Mutations in a minibinder against a bacterial C4-type zinc ribbon domain-containing protein

The surface covered by the binder is mainly helical and mixes exposed hydrophobic side chains with acidic and basic ones. It belongs to a bacterial C4-type zinc ribbon domain-containing protein, and the binder is a three-helix design of 68 residues.

Target sequence: MSDNVRLLVQLQDLDIMIREISDPERAKELKTLGFEMTGLERLKTARINLAQSIETRWLVIYERLAKKHGRAVVPVEDKTCLGCFQGLPGSFYSEISAHQPVKICENCGRILYLLSR

Starting binder sequence: QRKAEVVARRERRLEEMAAEASDPRGREPLLRYIRVFFLVEEGIEDPEELEERAEEFAERIEARVASQ

Co-folded model of the target and the binder:
Amino acid sequence: MSDNVRLLVQLQDLDIMIREISDPERAKELKTLGFEMTGLERLKTARINLAQSIETRWLVIYERLAKKHGRAVVPVEDKTCLGCFQGLPGSFYSEISAHQPVKICENCGRILYLLSR
Amino acid sequence: QRKAEVVARRERRLEEMAAEASDPRGREPLLRYIRVFFLVEEGIEDPEELEERAEEFAERIEARVASQ
């Protein structure tokens, strides 16, 4: 899996956490669980810094997908996109493993990554 | 002292999340929290190192839960 995909997963993690903390009801739940110590300002600062490490073309694609779907980057499991749950062609899965480029689901357009397990 | 209490509470919640995960999809929230913690609180900026450390930590949590 390429570093570009790893960086996009990390960016998405931050965006999800920022969104959850920004929702008052979700913020209360996170506070009860002890996750409030990473404050909204620290998450936003981390996002700014991380985004600077991502190639602009992938950042643009990520932002569009996140706005459209809520989850821009999703895992592939058993030759299936876990964003739209459609099967991927066998050659598509092999290309992801062999070359480690950023790949897009042909059905939903989401960015695909392989779980390291 | 207060930091130790926060760490312990966080680990207990992570164990609860691992116990609730029955498939790879359920594992994703666990990995997300761990990755954010390592990135923001521990300052691990190398993408490959972050992924490896997060996976190792998640496996340790899952193994602890499975032995209960």

At the outset, binder helix 1 lies against target Leu33 and Phe35, helix 2 crosses target Asp13, Leu14 and Met17, and helix 3 meets target Asp3, Arg6, Leu7 and Gln10. All structures and binding outcomes here come from computational prediction, not from measurement. Each mutant is made from, and compared with, the best binder so far, called the template.

1. p.Glu41Asp gives a predicted gain and becomes the template. At the end of binder helix 2, Asp41 keeps the hydrogen bond to target Thr38 and the salt bridge to target Arg42 that Glu41 made. Binder Arg13 now also touches target Thr32, and binder Glu55 touches target Ser116. The shorter acid may seat the binder better, but its own contacts do not explain the gain.

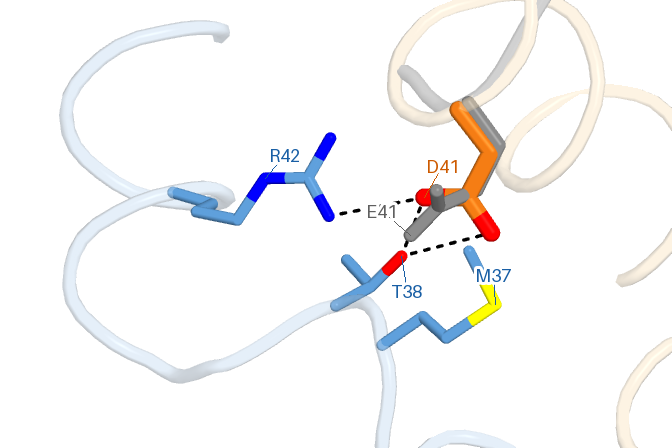
Binder p.Glu41Asp beside target Met37, Thr38 and Arg42, with the old side chain gray, the new one orange and target residues blue. Only one of the repeated predictions is pictured each time, with dashes for its possible hydrogen bonds; the text follows the consensus of the predictions, so the two can differ.

2. p.Pro47His causes a large predicted loss. Pro47, early in helix 3, rests on target Asp3, Arg6 and Leu7, whereas His47 reaches only Arg6. Binder Val40 also loses its backbone hydrogen bond to target Arg42. In this template, the larger ring apparently fits less snugly.

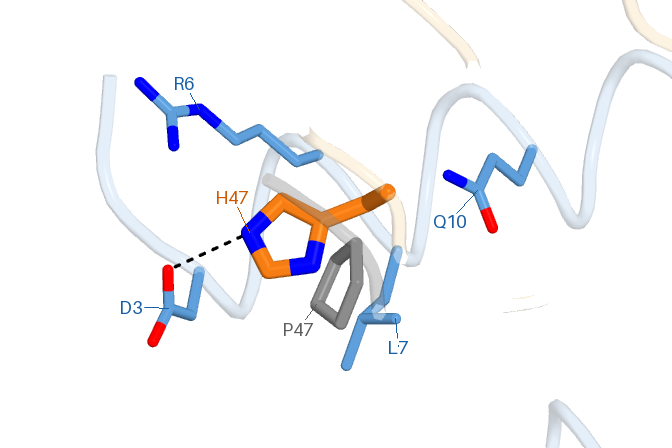
Binder p.Pro47His with target Asp3, Arg6, Leu7 and Gln10.

3. p.Arg10Ile/p.Glu28Leu/p.Arg32Asn/p.Leu50Thr is predicted to be very harmful, and no reliable binding arrangement emerges. In the template, Glu28 pairs with target Arg71 and hydrogen-bonds to target Tyr113, which leucine cannot do. Binder Arg10 bonds to the backbone of target Gly34, Arg32 lies on target Asp13 and Ile16, and Leu50 on target Gln10. All three helices are altered, so no single cause can be assigned.

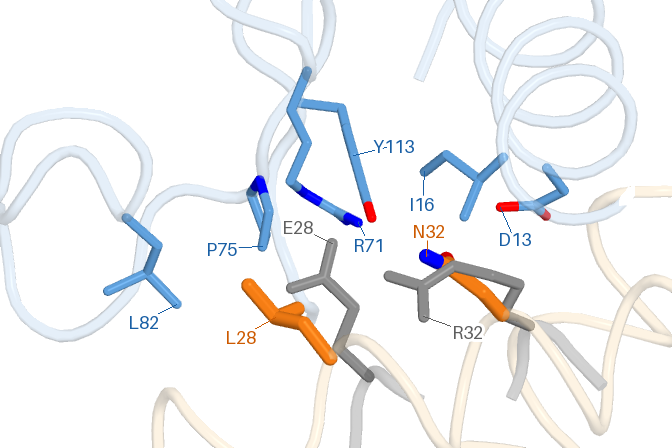
Binder p.Arg32Asn and p.Glu28Leu with target Asp13, Ile16, Arg71 and Tyr113.

4. For p.Arg13Glu/p.Arg25Leu the predicted loss is also large, with the binder's placement left uncertain. Arg13 in helix 1 had covered target Thr32 and Leu33 and donated a hydrogen bond to the Thr32 backbone; Arg25 in helix 2 had touched target Phe85. A glutamate side chain cannot donate that bond, a plausible cause that this pair does not isolate.

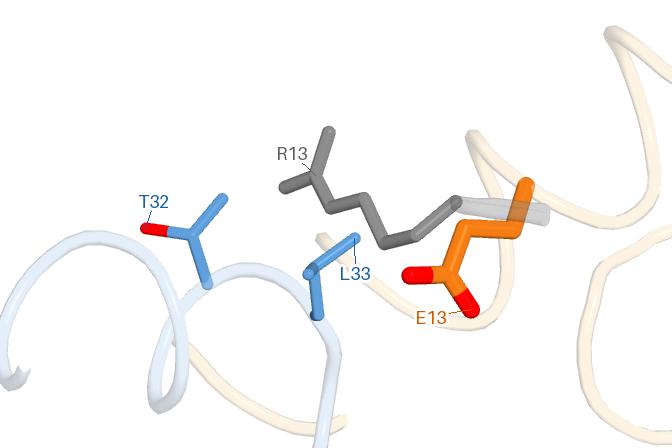
Binder p.Arg13Glu, overlaid on the template's pose, with target Thr32 and Leu33.

5. p.Asp41Val is predicted to be very harmful. Valine can form neither the hydrogen bond to target Thr38 nor the salt bridge to target Arg42, and it finds no stable partner. The binder shifts, bringing its helix 3 residues Phe57 and Arg60 onto target Leu33. Since both acids made these bonds, a carboxylate here probably helps fix the orientation.

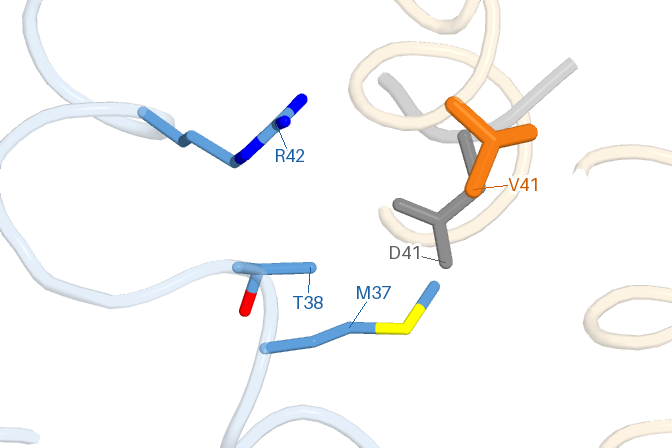
Binder p.Asp41Val with target Met37, Thr38 and Arg42.

6. p.Pro29Arg/p.Glu48Arg yields a predicted gain, and both mutations enter the template. In helix 3, Glu48 sat close to the like charge of target Asp3; Arg48 forms a salt bridge with it, although it now neighbours the positive target Arg6. Binder Pro47 adds a backbone hydrogen bond to target Gln10. Binder position 29 has no lasting contact before or after, so the charge reversal is the likelier explanation, though it is not tested alone.

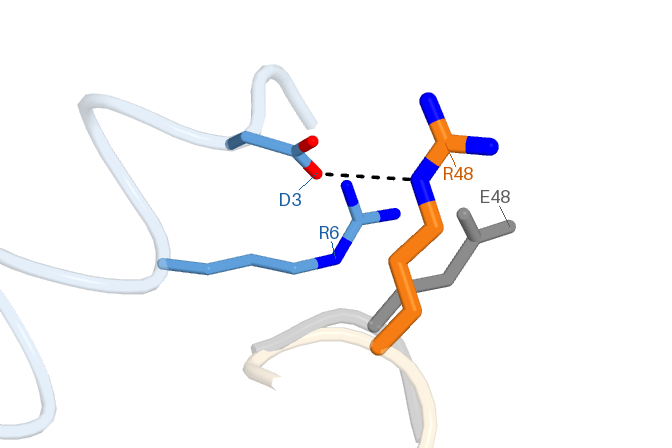
Binder p.Glu48Arg with target Asp3 and Arg6.

7. A predicted loss follows p.Phe37Lys. Binder Phe37 in helix 2 packs against target Phe35, while Lys37 only grazes it. A flexible, charged chain is presumably a poorer cover for this aromatic ring than another ring.

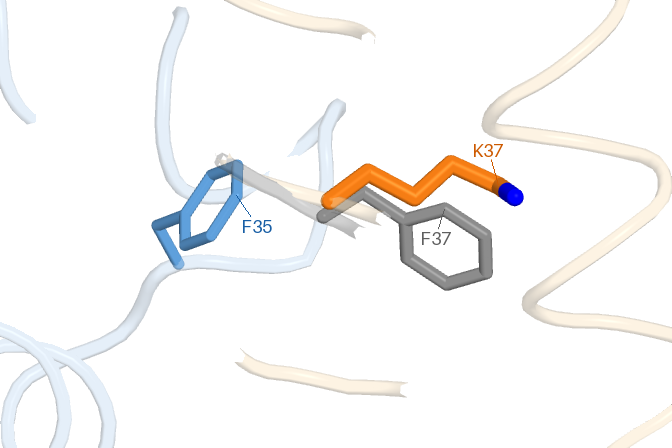
Binder p.Phe37Lys with target Phe35.

8. p.Arg35His brings a large predicted loss. The salt bridge from this helix 2 position to target Asp13 becomes a hydrogen bond, and binder Glu55 loses its hydrogen bond to target Ser116. Histidine is shorter and mostly neutral, which suggests that Asp13 calls for a full positive charge with enough reach.

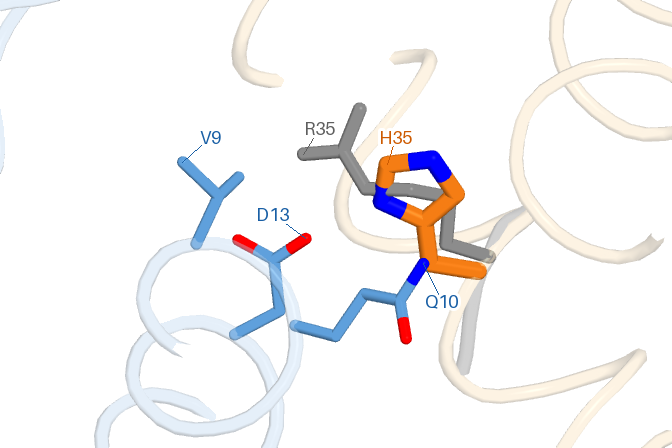
Binder p.Arg35His with target Val9, Gln10 and Asp13.

9. p.Arg2Thr/p.Pro24Lys/p.Pro47His/p.Glu51Asp is predicted to be helpful, and the whole set is carried forward. At the start of helix 2, Pro24 touched only target Glu77. Lys24 lies along target Pro75, Glu77 and Leu115, hydrogen-bonds to Glu77 through its own backbone, and bonds to the backbone of target Arg117. Binder Asp51 preserves the salt bridge to target Arg6, and position 2 stays out of contact.

Unlike in mutant 2, binder His47 retains proline's contacts, here target Arg6, Leu7 and Gln10, so its fit seems to depend on the surrounding sequence. Lys24 shows the clearest structural change, but its contribution is not isolated.

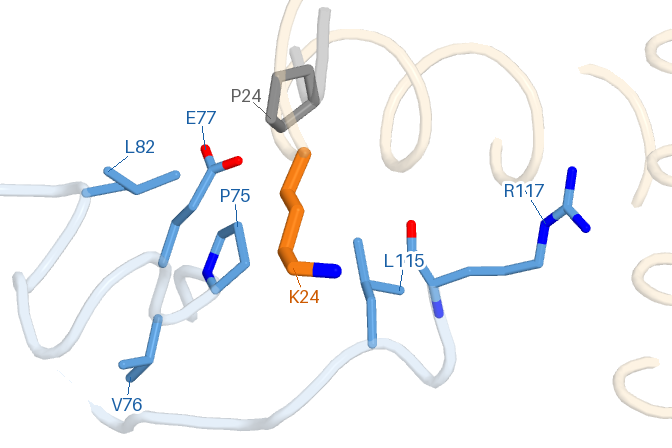
Binder p.Pro24Lys with target Pro75, Glu77, Leu115 and Arg117.

10. p.Arg29Asp is predicted to be harmless but no better, and is not kept. Arg29 in helix 2 lies near the like charge of target Arg26, whereas Asp29 forms a salt bridge with target Arg71. Meanwhile binder Tyr33 loses its hydrogen bond to target Glu20, and binder Glu28 leaves target Pro75. These losses may cancel the better charge pairing.

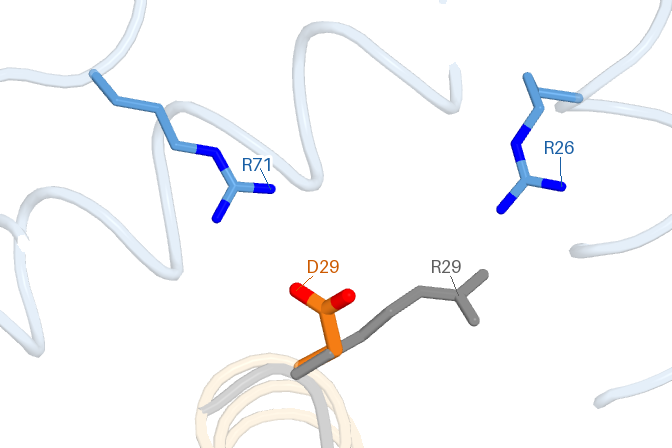
Binder p.Arg29Asp with target Arg26 and Arg71.

11. With p.Arg9Pro/p.Arg32Pro/p.Phe37Tyr/p.Leu50Lys, the predicted loss is large and no dependable complex is modelled. Binder Arg9 had engaged target Thr32 and Leu33, Arg32 target Asp13 and Ile16, and Phe37 target Phe35; Leu50 only brushed target Gln10. Prolines within helices 1 and 2 are expected to disrupt backbone hydrogen bonding, so the result says little about the tyrosine or lysine.

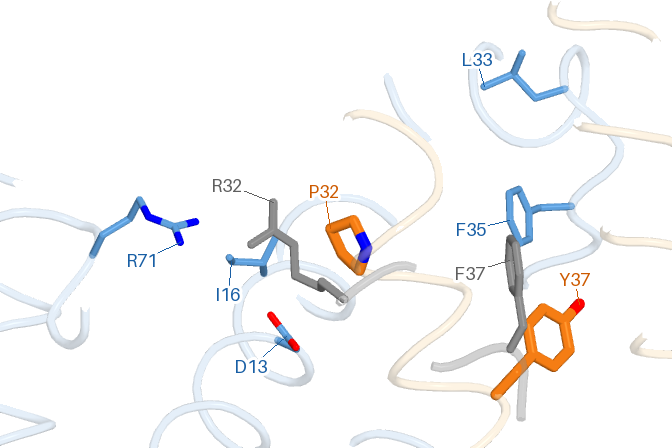
Binder p.Arg32Pro and p.Phe37Tyr with target Asp13, Ile16, Phe35 and Arg71.

12. p.Gln1Thr leaves predicted binding essentially unchanged, and the template stands. Gln1 skims target Lys31, Thr32 and Glu36, while Thr1 makes no persistent contact. The binder's N-terminus appears to contribute little.

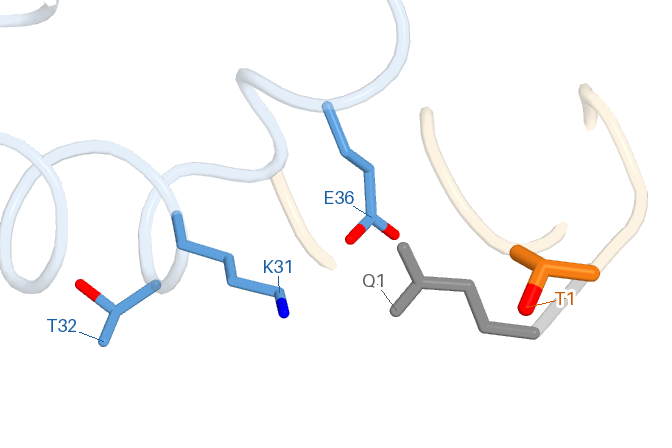
Binder p.Gln1Thr with target Lys31, Thr32 and Glu36.

13. p.Arg9Gln/p.Lys24Arg/p.Arg27Val/p.Val36Pro is predicted to be severely harmful, with no trustworthy placement. The mutations affect binder Arg9 at target Thr32 and Leu33, Lys24 at target Glu77 and its neighbours, and Arg27 at target Arg117. Binder Val36, which covers target Met17 and Phe35, becomes a proline in the middle of helix 2. Distortion of that helix is a reasonable suspect, but the others cannot be excluded.

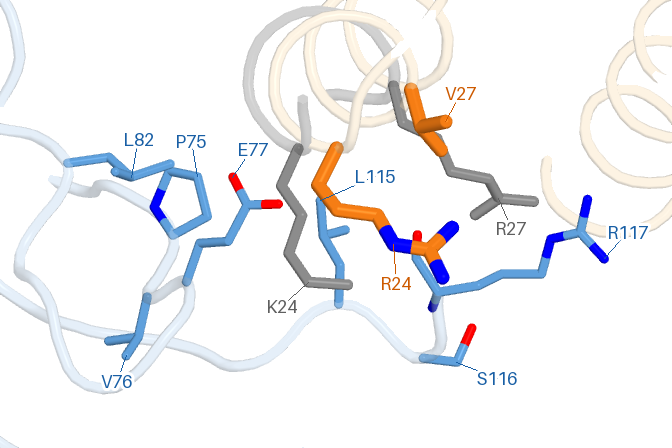
Binder p.Lys24Arg and p.Arg27Val, overlaid on the template's pose, with target Pro75, Glu77, Leu115 and Arg117.

14. p.Arg10Lys/p.Arg32Glu/p.Leu39Phe/p.Glu55Gln produces a large predicted loss, again without a well-defined complex. Binder Arg32 had rested on target Asp13 and Ile16, so Glu32 would place an acid beside an acid. Phe39 adds bulk where leucine met target Ala46. Binder Arg10 had engaged target Leu33, and Glu55 scarcely reached target Ser116. Repulsion and crowding are both possible causes.

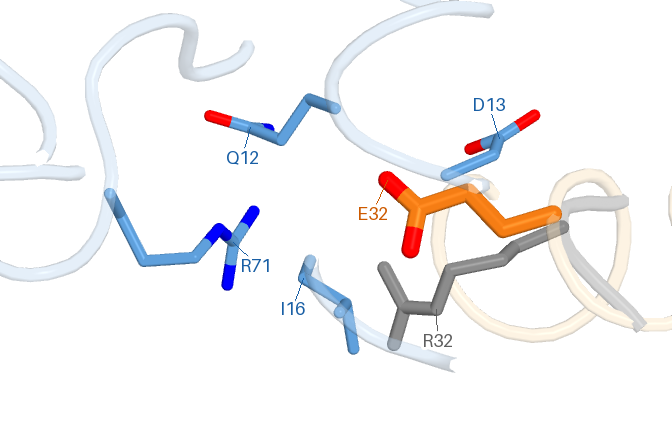
Binder p.Arg32Glu, overlaid on the template's pose, with target Gln12, Asp13, Ile16 and Arg71.

15. p.Arg13Lys/p.Asp23Glu/p.Val36Ala/p.Leu39Val is predicted to be harmful. Binder Lys13 retains the salt bridge to target Glu29 and contact with target Leu33, while Glu23 escapes the like charge of target Glu77. Binder Ala36 still meets target Met17 and Phe35, and Val39 adds target Arg42 and Leu43 to Ala46. These contacts do not explain the loss, although smaller side chains may fill the interface less well, and binder Lys24 loses its backbone bond to target Glu77.

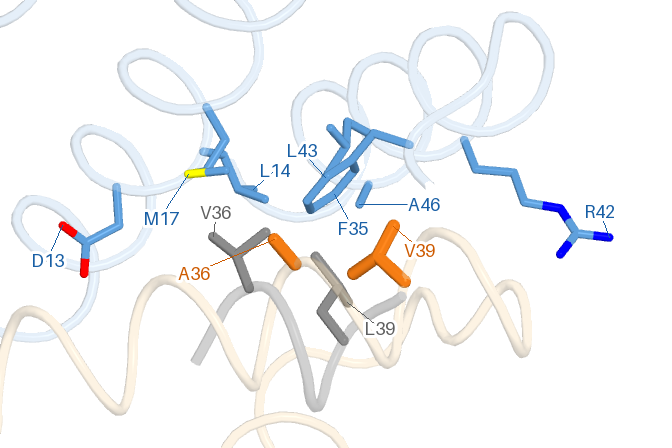
Binder p.Val36Ala and p.Leu39Val with target Met17, Phe35, Arg42, Leu43 and Ala46.

16. A large predicted loss accompanies p.Leu50Phe/p.Glu62Lys. Either residue at binder position 50 makes only marginal contact with target Gln10. Further along helix 3, Lys62 abandons the salt bridge that Glu62 made with target Arg117. The binder moves, and its Arg25 parts from target Leu82. The charge reversal is a likely factor, though the bulkier phenylalanine could also disturb the binder.

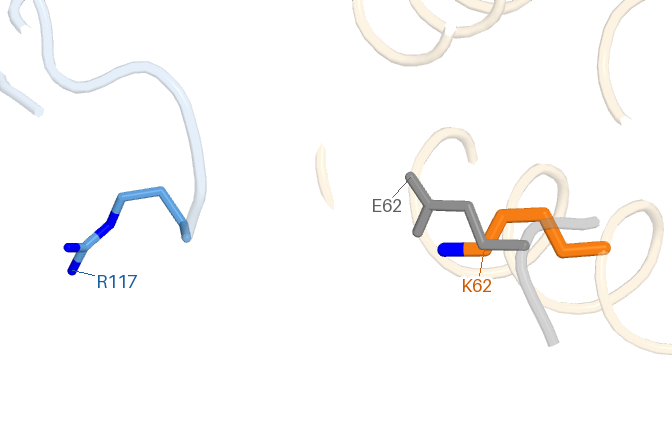
Binder p.Glu62Lys with target Arg117.

17. p.Arg25Leu/p.Arg27Gln is predicted to be neutral and is not adopted. Binder Leu25 keeps target Leu82 but loses Phe85. Gln27 removes a positive charge near target Arg117, along with most of the packing there, and binder Glu55 gains a salt bridge to that arginine. Tolerance of Leu25 here points to p.Arg13Glu as the problem in mutant 4, although the templates differ.

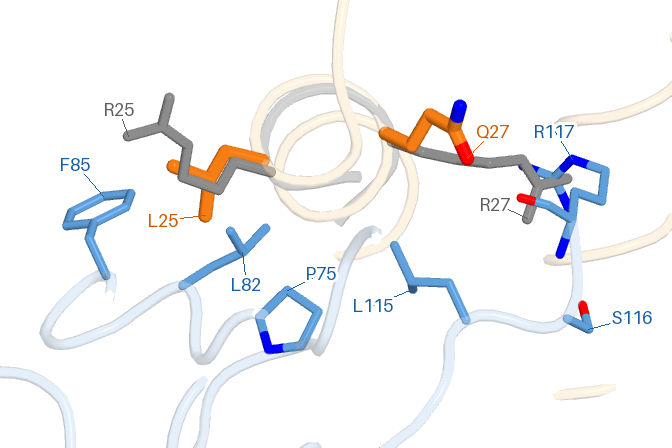
Binder p.Arg25Leu and p.Arg27Gln with target Leu82, Phe85, Leu115 and Arg117.

The best design is mutant 9, which carries p.Arg2Thr/p.Pro24Lys/p.Pro29Arg/p.Glu41Asp/p.Pro47His/p.Glu48Arg/p.Glu51Asp. It shows a large predicted gain over the start, and its interface is modelled with confidence.

Final binder sequence: QTKAEVVARRERRLEEMAAEASDKRGRERLLRYIRVFFLVDEGIEDHRELDERAEEFAERIEARVASQ

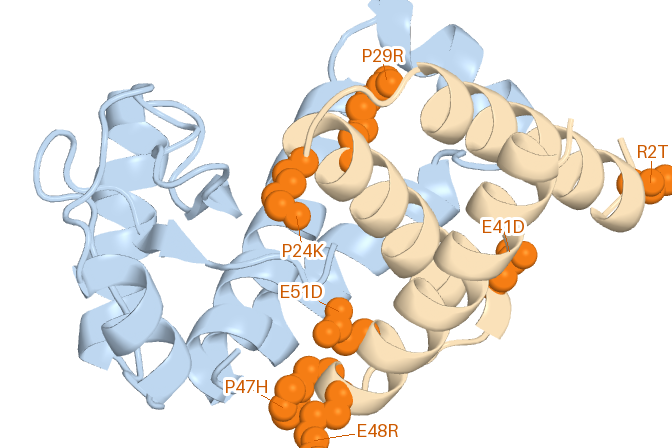
The whole final complex, with the target pale blue, the binder pale orange and side chains that differ from the start as orange spheres.

The predictions favor a binder whose helix 2 carries the centre of the interface. The clearest preferences are arginine at binder position 35 for target Asp13, an aromatic ring at 37 for target Phe35, and an acid at 41 near target Thr38 and Arg42, although Asp41 has no steady contact in the final model. Binder Val36, Leu39 and Val40 supply hydrophobic packing, while Glu28 and Tyr33 make polar bonds to target Arg71 and Glu20, respectively.

Evidence from combined mutations supports binder arginines 9, 10 and 13 around target Leu33, Arg32 over target Asp13 and Ile16, and Lys24 beside target Glu77. In helix 3 it supports Arg48 near target Asp3, an acid at 51 for target Arg6, and Glu62 for target Arg117. Binder positions 1, 25, 27 and 29 tolerate the changes tried, whereas histidine at 47 depends on context. The predictions argue against replacing the charged anchors with neutral or opposite charges and, less directly, against mid-helix prolines or smaller side chains at binder positions 36 and 39.